The nanobody covered a mostly helical patch of ATP synthase F1 subunit delta from Akkermansiaceae, where two helices and the loop between them presented a mix of charged and hydrophobic side chains. All structures and effects here came from prediction rather than measurement, and real binding may differ.

Target: MKISKEVQAQARRLMRLCIGADGLMDESIVRQVADKIAADKPRNYLALLTAFTELVRLECAAHTATITSAVPLTEAEQAAIQAKLNARQAGLNYEWQVDSSLIAGLTVKVGDNVTDASVRTRIEQLTKTL

Starting nanobody: QVQLVESGGGLVRTGGSLRLSCAASGSTSSIDAMKWYRQAPGLQREWIATITNDDDVYYASSVEGRFTGSRENEETVYLYLNNLEPEDTAVYYCEVFDEATDEDYWGQGTQVTVSS

Co-folded model of the target and the binder:
Amino acid sequence: MKISKEVQAQARRLMRLCIGADGLMDESIVRQVADKIAADKPRNYLALLTAFTELVRLECAAHTATITSAVPLTEAEQAAIQAKLNARQAGLNYEWQVDSSLIAGLTVKVGDNVTDASVRTRIEQLTKTL
Amino acid sequence: QVQLVESGGGLVRTGGSLRLSCAASGSTSSIDAMKWYRQAPGLQREWIATITNDDDVYYASSVEGRFTGSRENEETVYLYLNNLEPEDTAVYYCEVFDEATDEDYWGQGTQVTVSS
């Protein structure tokens, strides 16, 4: 579906309504905005819902930290990682994944940003300092 | 610059009602919505309701069905607090985001106290 610049701007204004003063998206107002669009059916409302939903998805992804490790992490390890990441960015949701193909360490992804602390990455860093 | 003034707070008994108002002044043309927040002693500010320039109103689940927001005009909104309980005791604030300045503006707050 092609989304006009006008509909995209309208979707961004609606998304701003959903962001609280703490800079975090409020799920309750997101749901109410989406329900209102679907109930009222303004001109081009399907395109508007599509654009708004994509903005919501992007905002959720920007606040979701996905941690991939070679083996399952203990609750204490999860808490330590959460404490470090929460100090850098408030309002994170956490997803925990296991990928046994990792040799050691972990990969952290927040939105499109990926931090790779695996053994492979550390070897590459040491090689560059030589 | 935007200035916000809340009013209408006070002391009421459990089950009582109040009407809060928020009046905006200054450079208000870049404001799309006026929001209500509250802060109870020892707690973080809690979003309560949002009243848009199109008179759509959105509510937090904690107050849905008891509180009603409305707009009188482009610069003034109300929040009707019904069936008040002691847990509703808080300072109530209005807030706007000004798109032209990329800044949040807050009112001074109005105290609501609900006695048993």

Numbering runs sequentially along each chain, without an antibody scheme. Every swap was in the nanobody, and each mutant was built on and compared with the current lead, initially the starting design.

## Mutant 1: positions 35 and 59

Combining p.Lys35Asp in CDR1 with p.Tyr59Lys in CDR2 was expected to reduce affinity. Lys35 had hydrogen-bonded to the backbone of target Ile19, and the Tyr59 backbone to target Ser28 and Gln32. The mutant had no reliable pose, and either swap could have been responsible.

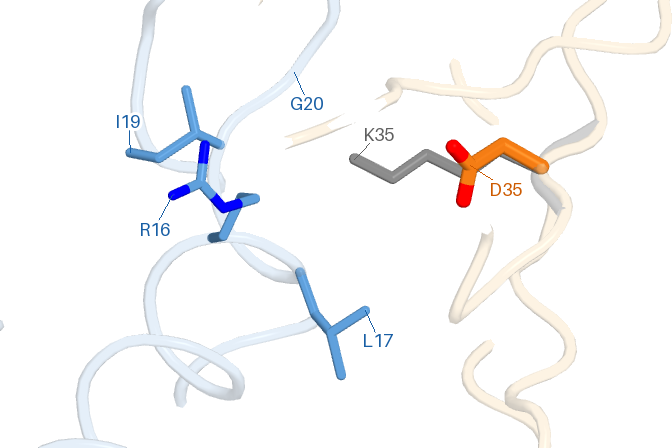
The p.Lys35Asp swap overlaid on the earlier pose near target Leu17 and Ile19, with the old side chain gray, the new one orange and target residues blue. In every panel, a dashed line is a polar contact in that particular model; a bond that most other predictions lack is treated as absent in the text.

## Mutant 2: positions 32 and 56

Predicted affinity fell with p.Asp32Asn in CDR1 plus p.Asp56Gly in CDR2. Asp32 had only grazed target Arg13, whereas Asp56 had rested against target Lys36 in a salt bridge. Glycine offers neither charge nor side-chain packing, a possible cause, though no dependable pose emerged.

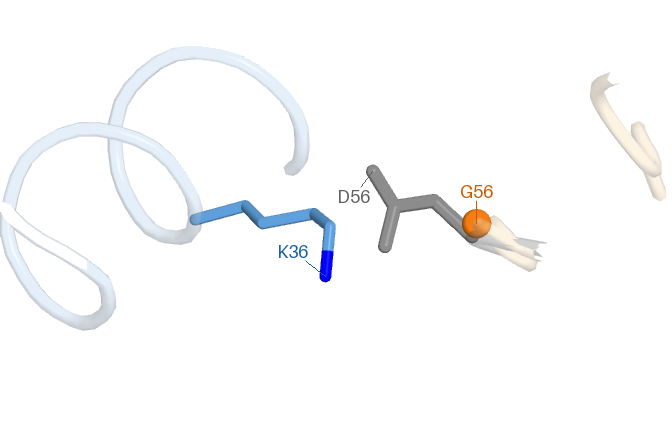
The p.Asp56Gly swap beside target Lys36.

## Mutant 3: positions 32 and 55

Together, p.Asp32Tyr and p.Asp55Gly were expected to enhance affinity. Where aspartate had hardly reached target Arg13, the broad tyrosine ring lay against both Arg13 and Leu17. Nanobody Glu99 also gained a salt bridge to Arg13. CDR2 position 55 made no consistent contact either way, so tyrosine was the likelier contributor, although it was not isolated. This became the current lead.

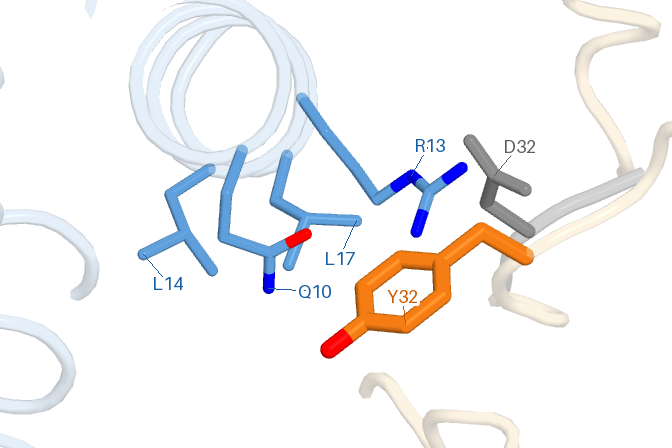
The p.Asp32Tyr swap among target Gln10, Arg13, Leu14 and Leu17.

## Mutant 4: positions 58 and 97

A large reduction in affinity was expected from p.Tyr58His in CDR2 with p.Phe97Leu in CDR3. Tyr58 had packed against target Gln32 and Val33, and Phe97 against target Arg16. Both replacements were smaller and may have covered these surfaces poorly, but the mutant could not be placed with confidence.

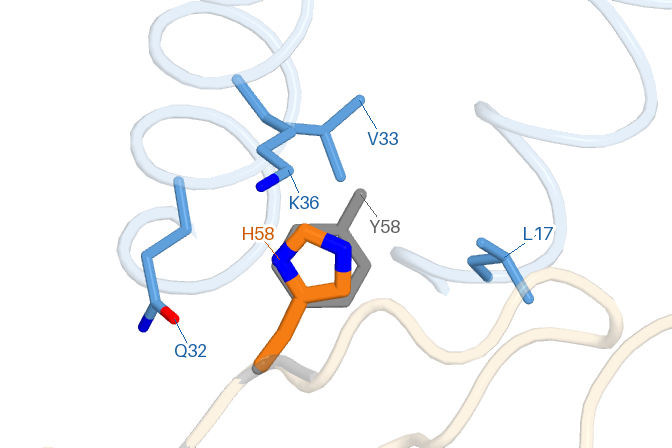
The p.Tyr58His swap overlaid on the earlier pose near target Gln32 and Val33.

## Mutant 5: positions 35 and 58

The pair p.Lys35Arg and p.Tyr58Asp was expected to reduce affinity sharply. The lead's Lys35 touched target Leu17 and hydrogen-bonded to the backbones of Leu17 and Ile19. Arginine kept the charge with a bulkier tip, while aspartate replaced the ring that had covered target Val33. Either might have fitted badly, and no credible pose was found.

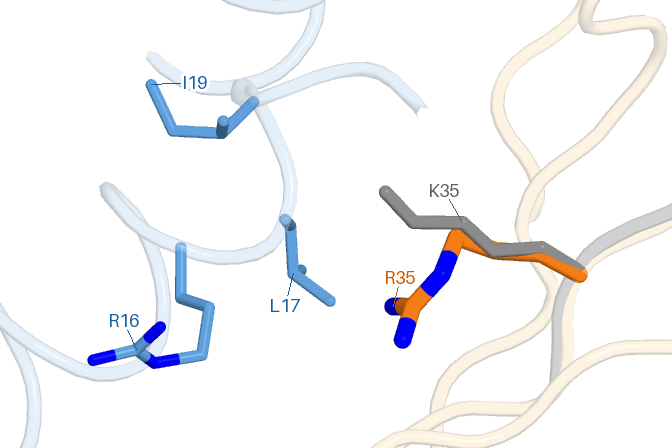
The p.Lys35Arg swap overlaid on the earlier pose near target Leu17 and Ile19.

## Mutant 6: positions 50 and 97

With p.Thr50Ala in CDR2 and p.Phe97Tyr, affinity was expected to rise. Position 50 still only brushed target Leu17, and Tyr97 lay on target Arg16 as phenylalanine had, so the local contacts did not explain the gain. Elsewhere, nanobody Tyr32 left Leu17 for target Leu14 and a hydrogen bond to Gln10, while nanobody Tyr58 picked up Leu17. Both swaps were carried forward.

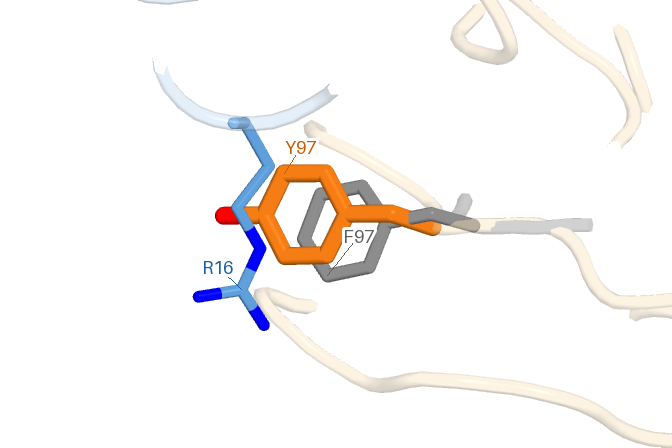
The p.Phe97Tyr swap beside target Arg16.

## Mutant 7: positions 54 and 56

The CDR2 swaps p.Asp54Tyr and p.Asp56Asn were expected to leave affinity about unchanged. Position 54 went from skimming target Gln10 to no consistent contact. Asn56 still packed against target Lys36, giving up the salt bridge but also the like-charge pairing with target Asp40, and those effects may have cancelled. The current lead stayed.

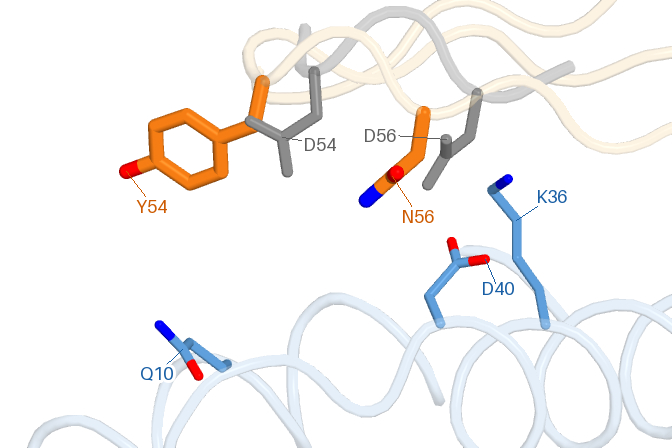
The p.Asp54Tyr and p.Asp56Asn swaps with target Gln10, Lys36 and Asp40.

## Mutant 8: positions 32 and 50

Restoring two starting residues through p.Tyr32Asp and p.Ala50Thr was expected to reduce affinity greatly. Asp32 formed a salt bridge with target Arg16 but lost tyrosine's hydrogen bond to Gln10 and its packing on Arg13 and Leu14. Thr50 only grazed target Leu17 and Ile29. The new ion pair apparently could not replace the ring, though threonine may have shared the blame.

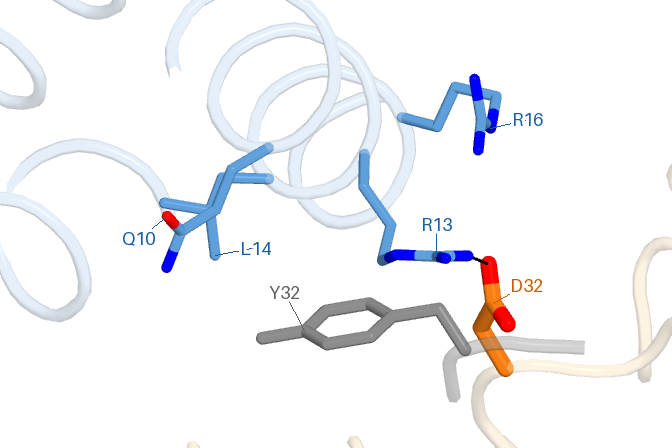
The p.Tyr32Asp swap among target Gln10, Arg13, Leu14 and Arg16.

## Mutant 9: positions 58 and 59

Expected affinity dropped steeply with p.Tyr58Glu and p.Tyr59Gln, and no trustworthy pose remained. The lead's Tyr58 spanned target Leu17, Gln32, Val33 and Lys36, a partly greasy surface that probably suited glutamate poorly. Tyr59 had bonded to target Gln32 through its backbone, which glutamine could in principle also do.

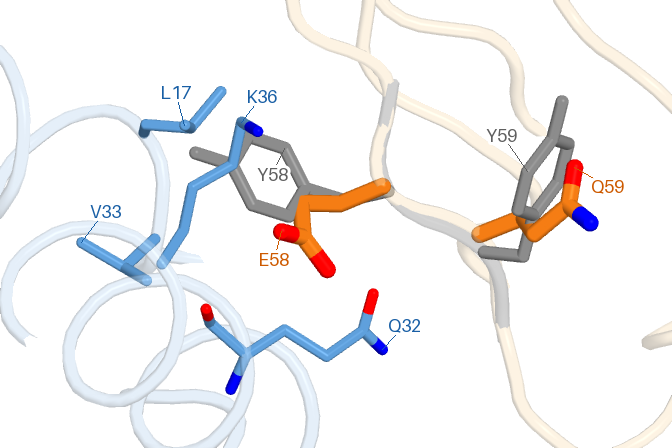
The p.Tyr58Glu and p.Tyr59Gln swaps overlaid on the earlier pose near target Leu17, Gln32, Val33 and Lys36.

## Mutant 10: position 35

On its own, p.Lys35Asp was expected to reduce affinity severely. No convincing pose replaced the one in which lysine had touched target Leu17 and bonded to the Leu17 and Ile19 backbones. A short carboxylate probably sat poorly beside a hydrophobic side chain and backbone carbonyls.

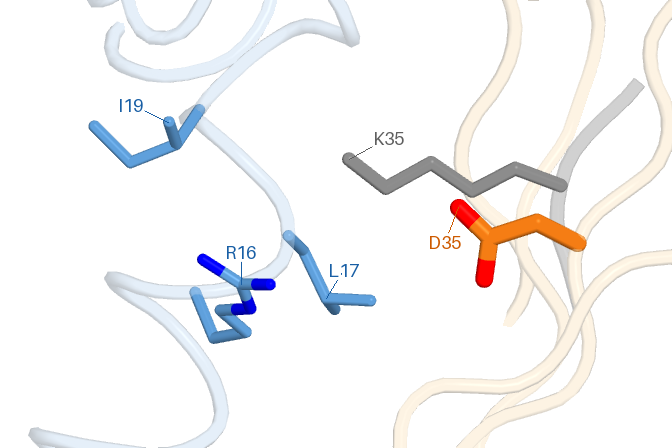
The p.Lys35Asp swap near target Arg16, Leu17 and Ile19.

## Mutant 11: positions 54 and 58

Pairing p.Asp54Ala with p.Tyr58Asp brought a large expected loss of affinity, with no reliable pose. Asp54 had scarcely met target Gln10 and had been replaced without evident cost in mutant 7. Suspicion therefore fell on losing the Tyr58 ring over target Leu17 and Val33.

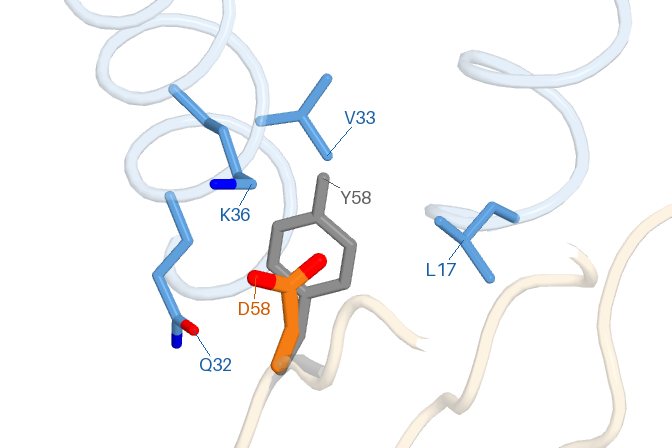
The p.Tyr58Asp swap overlaid on the earlier pose near target Leu17, Gln32, Val33 and Lys36.

## Mutant 12: position 35

The single swap p.Lys35Ile was expected to enhance affinity. Isoleucine gave up lysine's hydrogen bonds but still packed against target Leu17. Nanobody framework residue Trp47 gained a hydrogen bond to the Leu17 backbone and contact with target Gly20, while nanobody Asp104 lost a salt bridge to target Arg16. The site seemed to value hydrophobic contact over charge, consistent with aspartate's poor showing. This became the current lead.

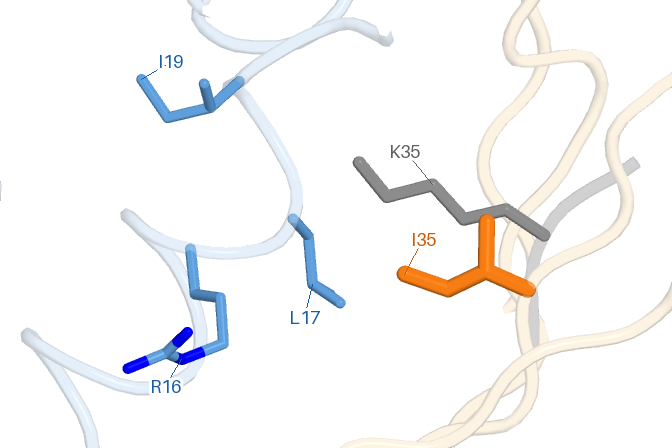
The p.Lys35Ile swap near target Arg16, Leu17 and Ile19.

## Mutant 13: position 33

In CDR1, p.Ala33Val was expected to reduce affinity. Alanine had lightly touched target Leu17, whereas valine packed against target Gln10 and Arg13 in a shifted pose. Nanobody Tyr32 lost its hold on those two residues and moved to target Glu6 and Ala9. The extra bulk seemed to push the nanobody out of register.

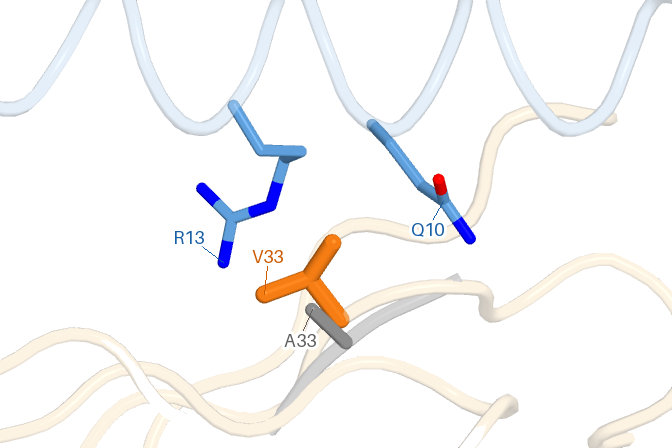
The p.Ala33Val swap near target Gln10 and Arg13, with the old binder overlaid on the new pose.

## Mutant 14: positions 56 and 97

Affinity was expected to fall heavily with p.Asp56Gly plus p.Tyr97Asp. These removed the side chain pairing with target Lys36 and the ring lying on target Arg16. Aspartate might have paired with that arginine, but no dependable pose appeared, and the two effects could not be separated.

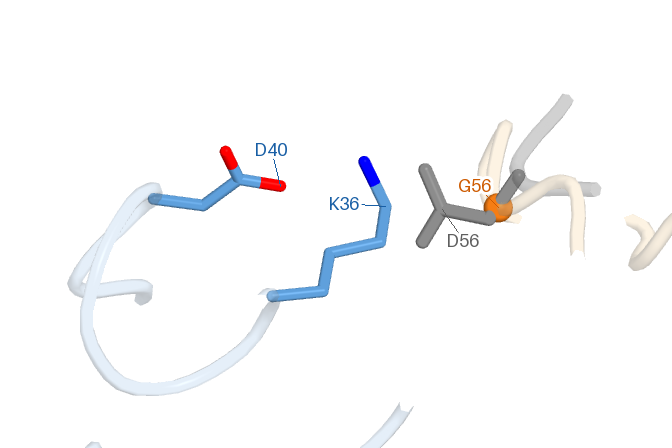
The p.Asp56Gly swap near target Lys36 and Asp40.

## Mutant 15: positions 32 and 59

The swaps p.Tyr32Leu and p.Tyr59Pro were expected to reduce affinity substantially. Leucine lacked the hydroxyl and ring that tyrosine had offered target Gln10, Arg13 and Leu14. Proline, rigid and without an amide hydrogen, may have disrupted the backbone bond to target Gln32. The pose was too uncertain to tell.

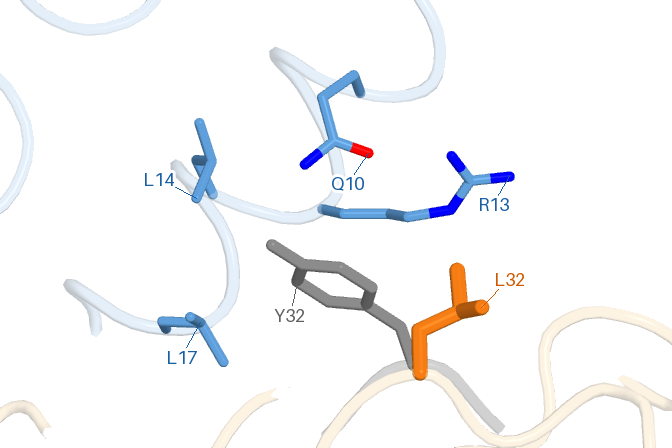
The p.Tyr32Leu swap overlaid on the earlier pose near target Gln10, Arg13 and Leu14.

## The final design and the target's preferences

Mutant 12 was the best overall, carrying p.Asp32Tyr, p.Lys35Ile, p.Thr50Ala, p.Asp55Gly and p.Phe97Tyr. Its expected affinity was far above the starting design's, though its interface was predicted with only moderate confidence.

Final nanobody: QVQLVESGGGLVRTGGSLRLSCAASGSTSSIYAMIWYRQAPGLQREWIAAITNDGDVYYASSVEGRFTGSRENEETVYLYLNNLEPEDTAVYYCEVYDEATDEDYWGQGTQVTVSS

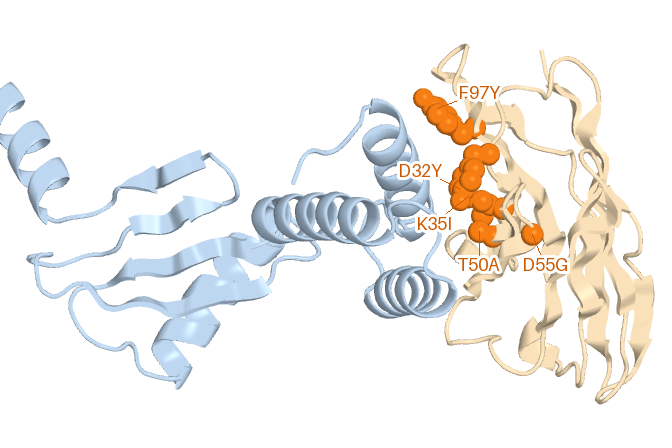
The final complex, with the target pale blue, the nanobody pale orange and side chains differing from the start as orange spheres.

The predictions favored surrounding target Leu17 with hydrophobic and aromatic nanobody residues: Ile35, Trp47 and Tyr58, the last also covering target Gln32 and Val33. On the flanks, they favored Tyr32 against target Gln10, Arg13 and Leu14, and an aromatic ring at 97 against Arg16. Nanobody Glu99 paired with target Arg13, Tyr37 rested on target Ala21, and the Tyr59 backbone bonded to target Gln32. At 56, aspartate or asparagine served against target Lys36, while position 54 appeared tolerant.

The clearest things to avoid were aspartate at nanobody position 35 and valine in place of the small Ala33. On evidence from paired swaps only, the predictions also disfavored losing the rings at 32, 58 or 97, arginine at 35, glycine at 56 and replacing Tyr59.